The surface covered by the starting antibody Fv combined helical faces rich in tyrosine and glycine with an adjoining acidic loop. It belonged to a CdiI immunity protein domain-containing protein from Paraburkholderia, possibly represented by a single domain. All structures and binding effects described here were inferred by computation, and none was observed experimentally.

Target sequence: MKYYDLGQLIGGYFNEDFDYWGNTIEELVRACASGCTPEMINATVADIDRFKSDHAGNLDAAFEQEFGYQCDPTAWEQTTEAFLDKLKRLLLSE

Starting binder: VH: EVQLLESGGGLVQPGGSLRLSCAASGFNLDYLILNWVRQAPGKGLEWVSSIDGNEGTTYYADSVKGRFTISRDNSKNTLYLQMNSLRAEDTAVYYCAGSYDIGSKMVWGQGTTVTVSS VL: DIQMTQSPSSLSASVGDRVTITCRSSQRIGKYLNWYQQKPGKAPKLLIFVASKLKSGVPSRFRGSGSETDFTLTISGLQPEDSATYYCQQSYSTPWTFGGGTKVEIK

Predicted starting complex, target first:
């Protein structure tokens, strides 16, 4: 499991029932973080960094392959890189 | 919504073996906690076995320990249940089910029927 | 293992009625409780997760409540299509355990 904690954030919150948690990326990340330990938050941030490093130059295709059935960043008006950067920024501000 | 599809059920004599498969389409099984849940005719739902998404730790109901083995093959995106030393009381519809660790979302397959007839 | 005690085992009610199904766990499970609806010959259908959140597409007449050890599923304004067996299930820890089920019949 290469990106386990990132997979939990995407699969658990950014799915077809996302609107239970909120209507913005900020609200969804806050909902997830409120139930996470600092260790889980740090692991998620590390997974984001590793995902970007592992897939430099191929980020969109890699994201679609790994998480595309749950989440499409363009539905949130983001590029894949901007989406991941925003997730990381929000997780670190909690 | 993603789809789980079970196969491998059938009629088998007591003491026999079967291997059930659960194929995922449209998503990667690696991040899920995966489960087999069964339902005997006219009875409630009974958890059978789980495989942890993070470390791959396996768990079994006491009624199946030592006889059943849960496993997954990441290259085929498929969950398995190897059932050995089958008994009449193992007769049931077997469902595969998956959930994420957080958010508590669940995905279920349609079930495959196992009949153990003495 | 966490034991889930569900009651009643069956009930009969009229269209339009309010019905209440309860589920009690043998230990504290926070809000990690799911409710399922199952019709004969079909796989269980998730209705409610995290004790109170309606799965997308589930009618608002279904409501879940409770936390820790005591949980309730309420159907307000019972409809003919609600005839089914309902199960609670804890998702707090492995092994997952289920309530014994509640069969709801329309009279």

Heavy- and light-chain residues carry the prefixes H: and L: and are numbered sequentially along each chain; unprefixed residues are the target's. Initially, CDR-H1 lay against Y3, Y4, G7, E66 and F67, CDR-H3 covered Q8, G11, G12 and Y13, and CDR-L2 met E16, D17 and Y20. Each mutant was built from and compared with the parent sequence, meaning the best design up to that point.

Mutant 1 carried H:I102P in CDR-H3, where the isoleucine had rested against Q8 and Y13. Computed binding went down, and no reliable pose was obtained. Proline restricts the backbone and lacks an amide hydrogen, so it may have distorted the loop as well as removing the isoleucine's contacts.

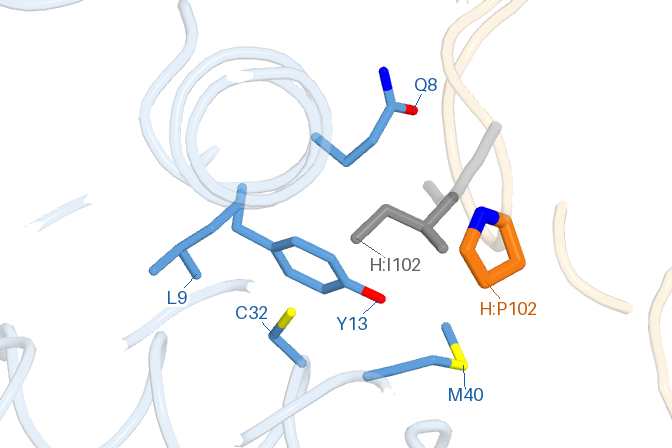
H:I102P near Q8, Y13 and M40, with the old side chain in gray, the new one in orange and target residues in blue. In every panel, a dashed line is a polar contact in that particular model; the text goes by what most predictions agree on, which may be fewer bonds.

In mutant 2, H:G26L replaced a CDR-H1 glycine that had only grazed Y69. Computed binding went up, and this became the parent sequence. The leucine packed against Y69, plausibly covering aromatic surface that glycine could not reach. An unfavorable approach of H:E1 to E16 also disappeared, as did the contact of H:D30 with M1.

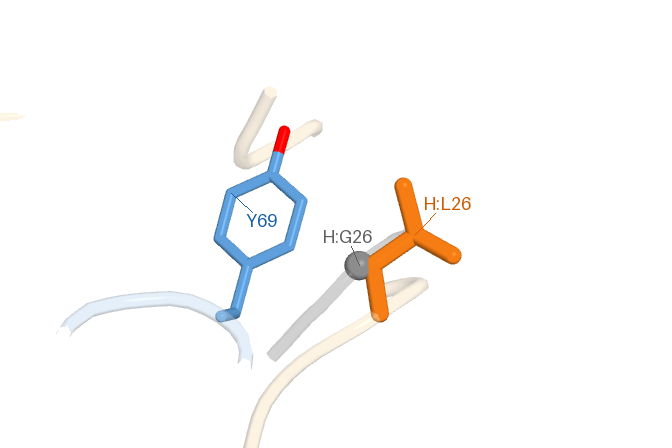
H:G26L beside Y69.

Mutant 3 combined H:Y31N, H:D101E and H:S104A. H:Y31 in CDR-H1 had nestled among Y3, Y4, G7, E66 and F67, hydrogen-bonding to E66 and, through its backbone, to Q8. In CDR-H3, H:D101 had packed and hydrogen-bonded with Y4 and Q8, while H:S104 had brushed G12. Computed binding went down sharply, with no dependable pose. Loss of the extensively packed tyrosine was a likely cause, though it was not tested alone.

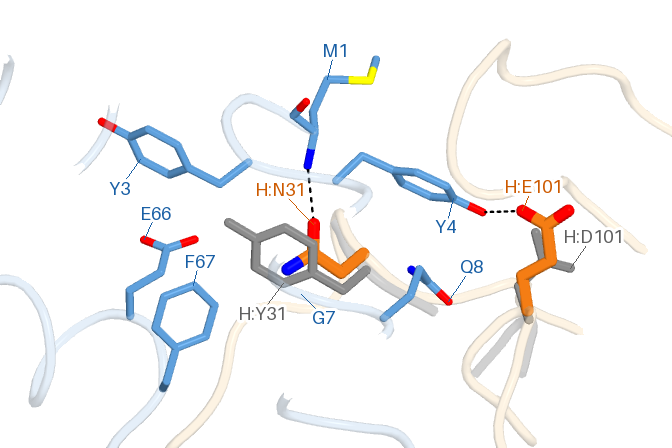
H:Y31N and H:D101E with Y3, Y4, Q8, E66 and F67.

Mutant 4 joined H:Y31K to H:I102L and H:G103A, altering the same tyrosine, the isoleucine on Q8 and Y13, and a CDR-H3 glycine lightly touching G12, Y13 and W21. A large drop in computed binding followed, and the binder could not be placed with confidence. Lysine might have complemented E66, but would probably have replaced the ring's flat packing surface poorly.

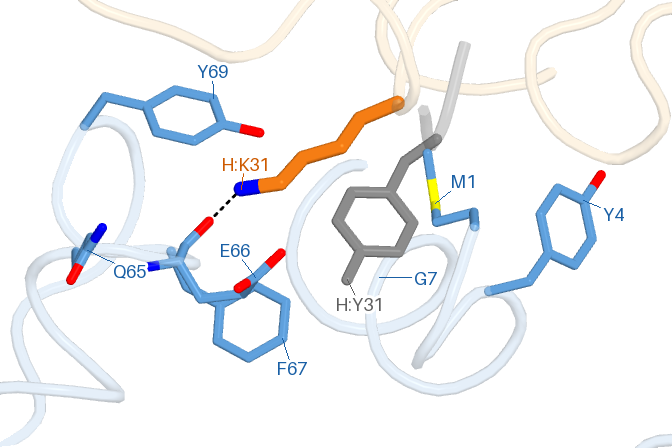
H:Y31K among Y4, G7, E66 and F67.

The edits in mutant 5 were H:G53A, H:N54G and H:G103Y. In CDR-H2, H:G53 had skimmed Y4 and H:N54 had packed against it; H:G103 had lain near G12, Y13 and W21. Computed binding went far down, leaving the pose uncertain. Crowding at either former glycine, or lost packing on Y4, could have been responsible.

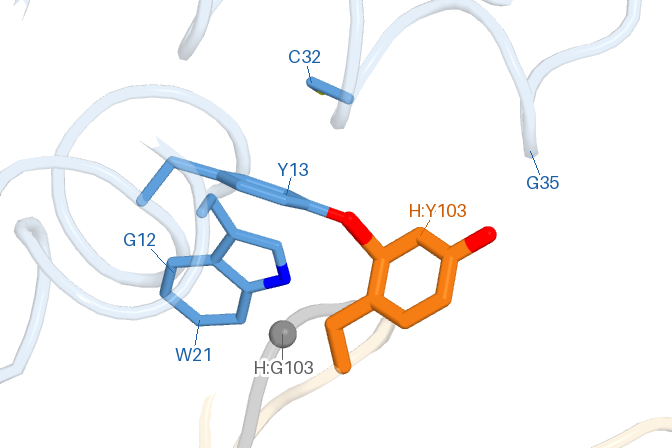
H:G103Y near G12, Y13 and W21.

Mutant 6 comprised H:Y100F, H:D101L and L:S56R. H:Y100 in CDR-H3 had covered Q8, G11 and G12 and hydrogen-bonded to Q70, H:D101 had engaged Y4 and Q8, and the backbone of L:S56 in CDR-L2 had bonded to D17. Computed binding stayed about level, so the parent sequence was kept. Phenylalanine preserved the packing without the Q70 bond, leucine held Q8 but not Y4, and arginine formed salt bridges with D17 and D19 and a backbone bond to Y20. These gains may have been offset by losses, including the salt bridge from L:K55 to E16.

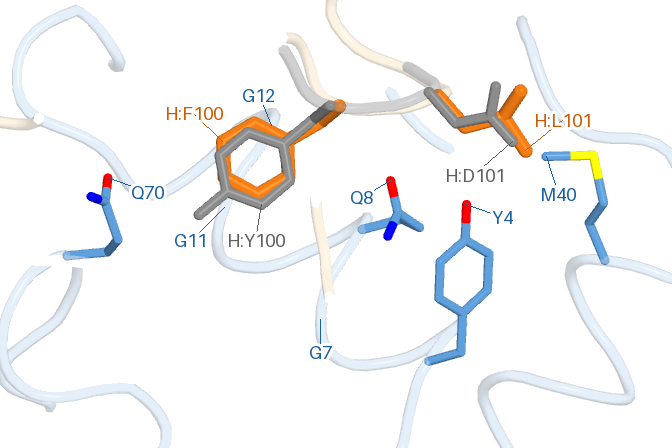
H:Y100F and H:D101L with Y4, Q8, G11, G12 and Q70.

In mutant 7, H:N28Y, H:G103D and L:F49M replaced a CDR-H1 asparagine hydrogen-bonded to E66, the glycine near G12, Y13 and W21, and a framework phenylalanine resting on D17. The result was a steep fall in computed binding and no credible pose. Aspartate may have been ill suited to a tight space near the acidic loop, although the other edits could have contributed.

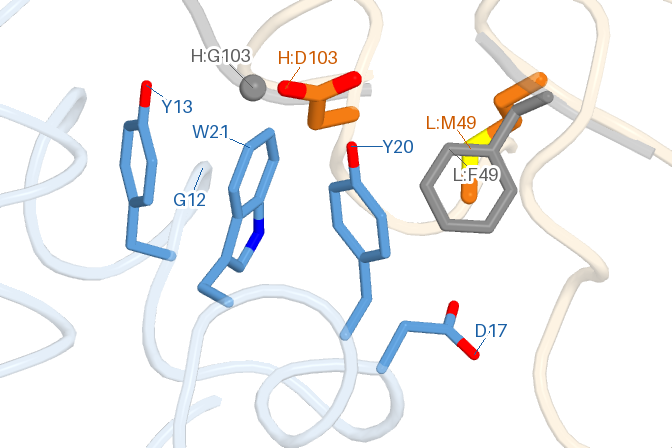
H:G103D and L:F49M, overlaid on the parent's pose, with G12, Y13, D17, Y20 and W21.

Mutant 8 introduced H:Y31F, H:Y100E and L:K53R. The tyrosines had occupied the patches around G7 and G11, respectively, and L:K53 in CDR-L2 had leaned on Y20. Computed binding went down markedly, and the pose was unresolved. Phenylalanine lacked the hydroxyl for bonding to E66, while glutamate put a charge where a ring had covered the glycines; either could have been costly.

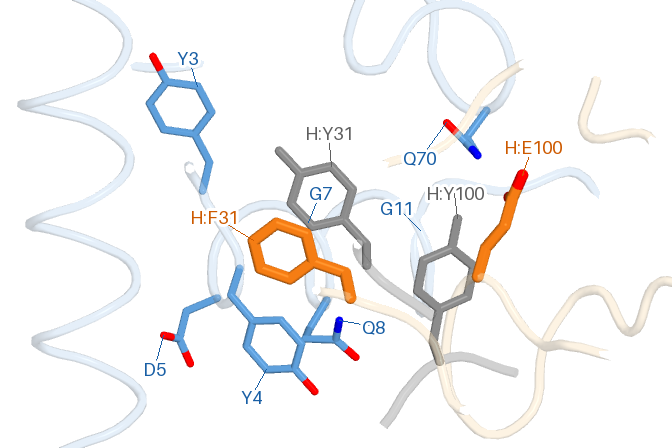
H:Y31F and H:Y100E, overlaid on the parent's pose, with Y4, G7, Q8, G11 and Q70.

H:I33E, the sole edit in mutant 9, changed a CDR-H1 residue with no persistent target contact. Computed binding was essentially unchanged, and the edit was set aside. The glutamate likewise stayed clear of the target, which probably explained the tolerance. Elsewhere, H:S104 gained hydrogen bonding to the G12 backbone, while H:N28 lost its bond to E66.

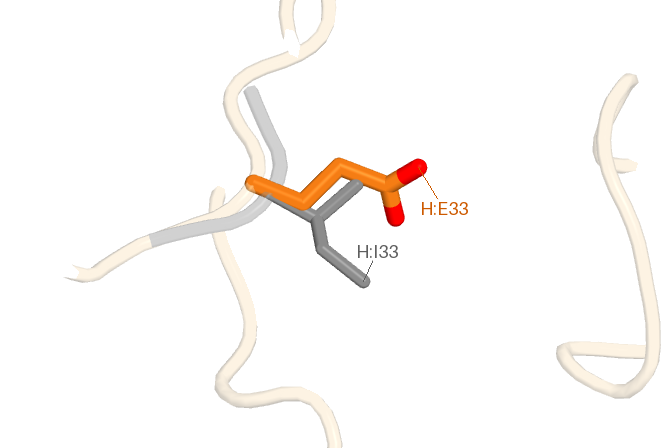
H:I33E, with no target residue near enough to be drawn.

Mutant 10 carried H:D101R, reversing the charge of the aspartate against Y4 and Q8. Computed binding hardly moved, and the parent sequence stood. Arginine retained the backbone bond to Q8, formed a salt bridge with D5 and packed on Q8 and M40, apparently an even exchange for the Y4 contacts. The position therefore seemed not to require an acid.

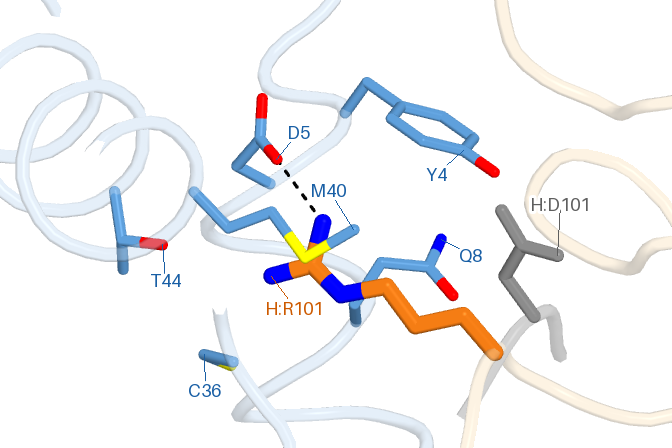
H:D101R with Y4, D5, Q8 and M40.

Mutant 11 brought together H:Y31N, H:G53P and H:D101Y, at the tyrosine bonded to E66, the glycine beside Y4 and the aspartate on Y4 and Q8. Down went computed binding, by a wide margin and without a trustworthy pose. Removal of H:Y31 was again a plausible cause, but proline might also have bent CDR-H2 unfavorably.

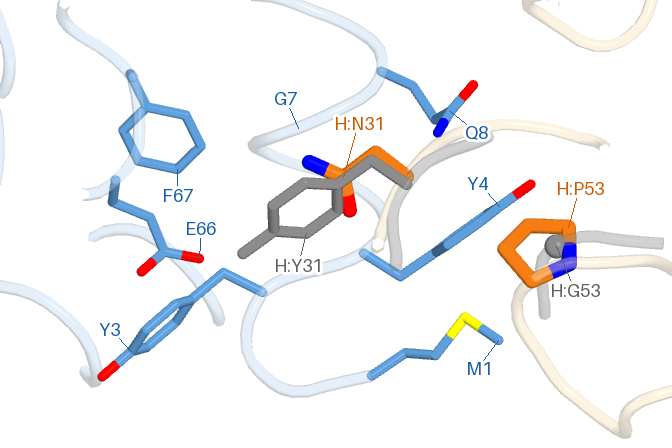
H:Y31N and H:G53P, overlaid on the parent's pose, with Y3, Y4, G7, E66 and F67.

Mutant 12 contained H:D30N, H:I33E and H:D101F. H:D30 in CDR-H1 had grazed Y4, H:I33 had made no steady contact, and H:D101 had engaged Y4 and Q8. Computed binding went up, and all three edits entered the parent sequence. Phenylalanine kept the backbone bond to Q8 and packed on M40, asparagine brushed E66, and glutamate remained away from the target. A ring against methionine, or one less negative charge near E66, might have helped, but this mutant could not separate them.

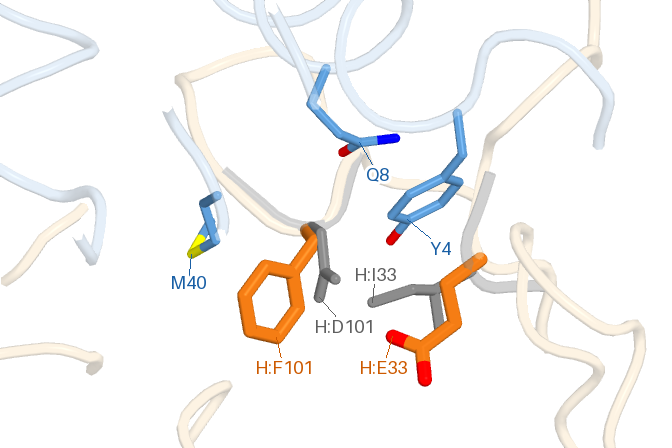
H:D101F and H:I33E, shown with Y4, Q8 and M40.

In mutant 13, H:F101M exchanged the phenylalanine lying on M40 for a flexible side chain. This sent computed binding down. Methionine kept the backbone bond to Q8 and packed against that residue, but no longer against M40, suggesting that the ring offered something that hydrophobicity alone did not.

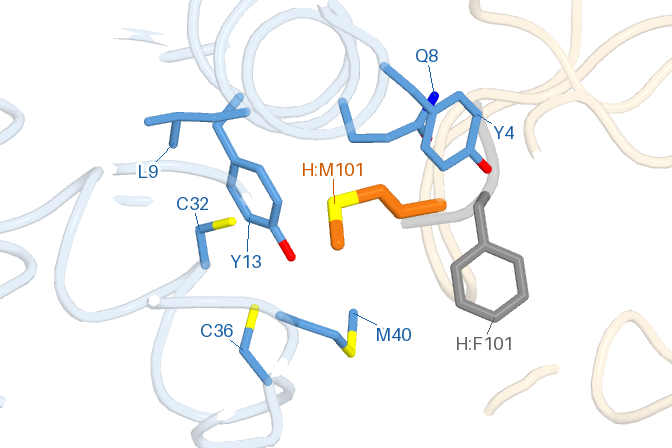
H:F101M with Y4, Q8, Y13 and M40.

Mutant 14 combined H:L26F, H:G53R and H:F101L, at residues that had packed on Y69, skimmed Y4 and packed on M40, respectively. Computed binding went down heavily, and no convincing pose emerged. Leucine at H:101 had been tolerated in mutant 6, so crowding by arginine at H:53 was a reasonable, though unproven, explanation.

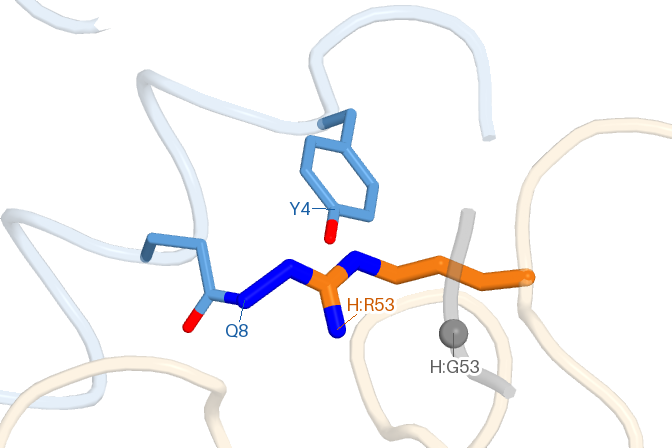
H:G53R beside Y4 and Q8.

Mutant 15 carried H:N54V, H:F101S and H:I102E. The asparagine had rested on Y4, the phenylalanine on M40, and the isoleucine on Q8, Y13 and M40. Computed binding ended far below that of the parent sequence. Valine still packed on Y4, but serine kept only the backbone bond to Q8 and glutamate made no lasting contact. Loss of the nonpolar cover over Y13 and M40 was the likeliest reason.

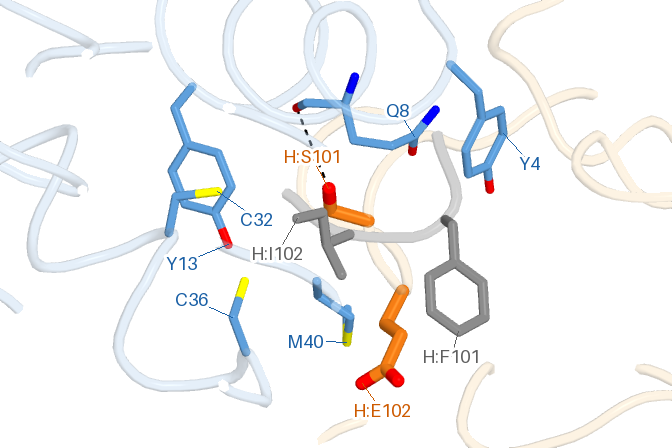
H:I102E and H:F101S with Q8, Y13 and M40.

In mutant 16, the edits were H:T57S in CDR-H2, H:S104I and L:S56M. Neither heavy-chain residue had touched the target consistently, and L:S56 had only brushed D17. Computed binding went up, making this the parent sequence. Isoleucine packed on G12, Y13 and W21, the methionine backbone bonded to Y20, and H:S57 remained out of contact. Burial of the aromatic patch was a plausible source of the gain, although no edit was isolated. Contacts also shifted elsewhere: H:N30 and H:N54 engaged M1, while H:L26 ceased packing on Y69.

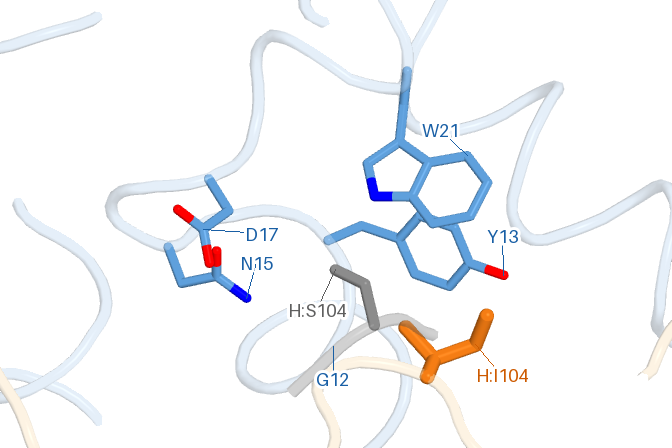
H:S104I with G12, Y13 and W21.

Mutant 17 introduced H:G53W, L:K53Y and L:K55I. The glycine had lain close to M1 and Y4, while in CDR-L2, L:K53 had packed on W21 and L:K55 had formed a salt bridge with D17. Computed binding went down substantially, with no well-defined pose. Tryptophan may not have fitted, and removing both lysines probably weakened attraction to the acidic loop.

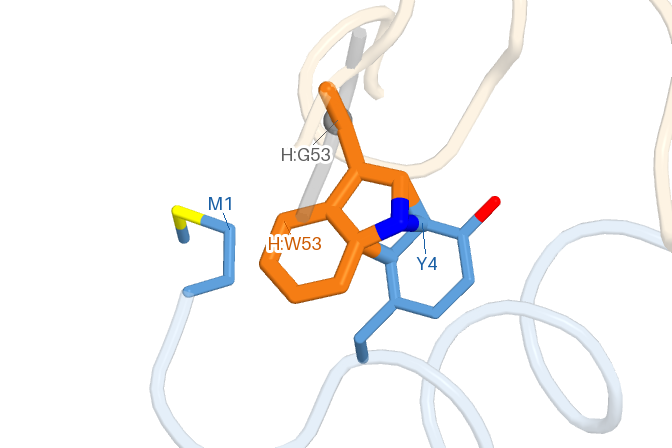
H:G53W near M1 and Y4.

Mutant 18 comprised H:F27G, L:Y32F and L:F49L. H:F27 in CDR-H1 had lightly touched Y69 and Q70, L:Y32 in CDR-L1 had grazed G35, and L:F49 had packed on Y20 and W21. Computed binding went down. Glycine still brushed Y69, but neither new light-chain residue held a steady contact. Lost aromatic packing may have mattered, as may the approach of H:E1 to the like charges of E16 and D17.

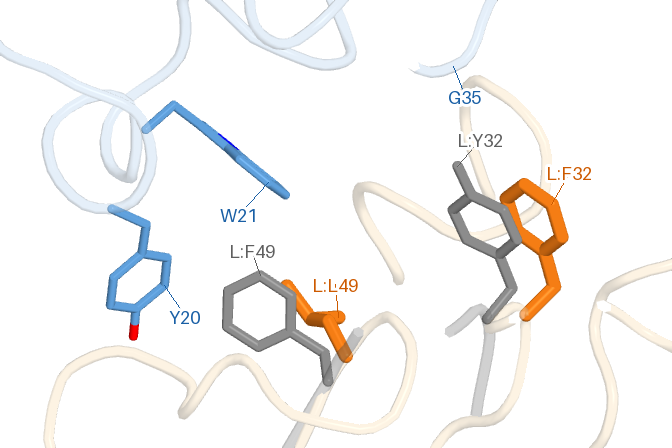
L:F49L and L:Y32F with Y20, W21 and G35.

The best design overall was mutant 16, carrying H:G26L, H:D30N, H:I33E, H:T57S, H:D101F, H:S104I and L:S56M. Its computed binding was far above that of the starting binder, and its interface was predicted with moderate confidence.

Final binder: VH: EVQLLESGGGLVQPGGSLRLSCAASLFNLNYLELNWVRQAPGKGLEWVSSIDGNEGSTYYADSVKGRFTISRDNSKNTLYLQMNSLRAEDTAVYYCAGSYFIGIKMVWGQGTTVTVSS VL: DIQMTQSPSSLSASVGDRVTITCRSSQRIGKYLNWYQQKPGKAPKLLIFVASKLKMGVPSRFRGSGSETDFTLTISGLQPEDSATYYCQQSYSTPWTFGGGTKVEIK

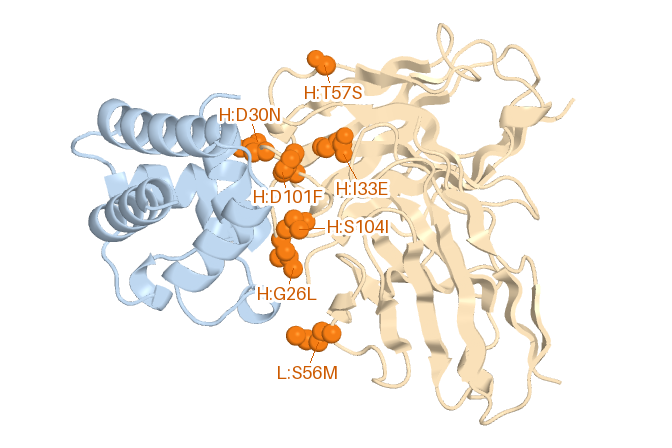
The whole final complex, with the target in pale blue, the binder in pale orange and side chains differing from the start as orange spheres.

Taken together, the predictions favored aromatic side chains against the target's helices: tyrosine at H:31 to pack around Y4, G7 and F67 and bond to E66, a ring at H:100 over G11 and G12, and phenylalanine at H:101 against Q8 and M40, with its backbone bonded to Q8. They also favored nonpolar cover for Y13, Y20 and W21, supplied by H:I104 and L:F49, and positive charge from H:K105 and L:K55 facing E16 and D17. Leucine at H:26 was preferred to glycine, although its packing on Y69 did not persist. The changes to avoid, by these predictions, were replacing H:Y31 or H:I102, enlarging H:G53 or H:G103, and placing acids against the glycine-rich face or acidic loop. Apart from H:I102P, those cautions rested on combined edits and remained tentative for any single position.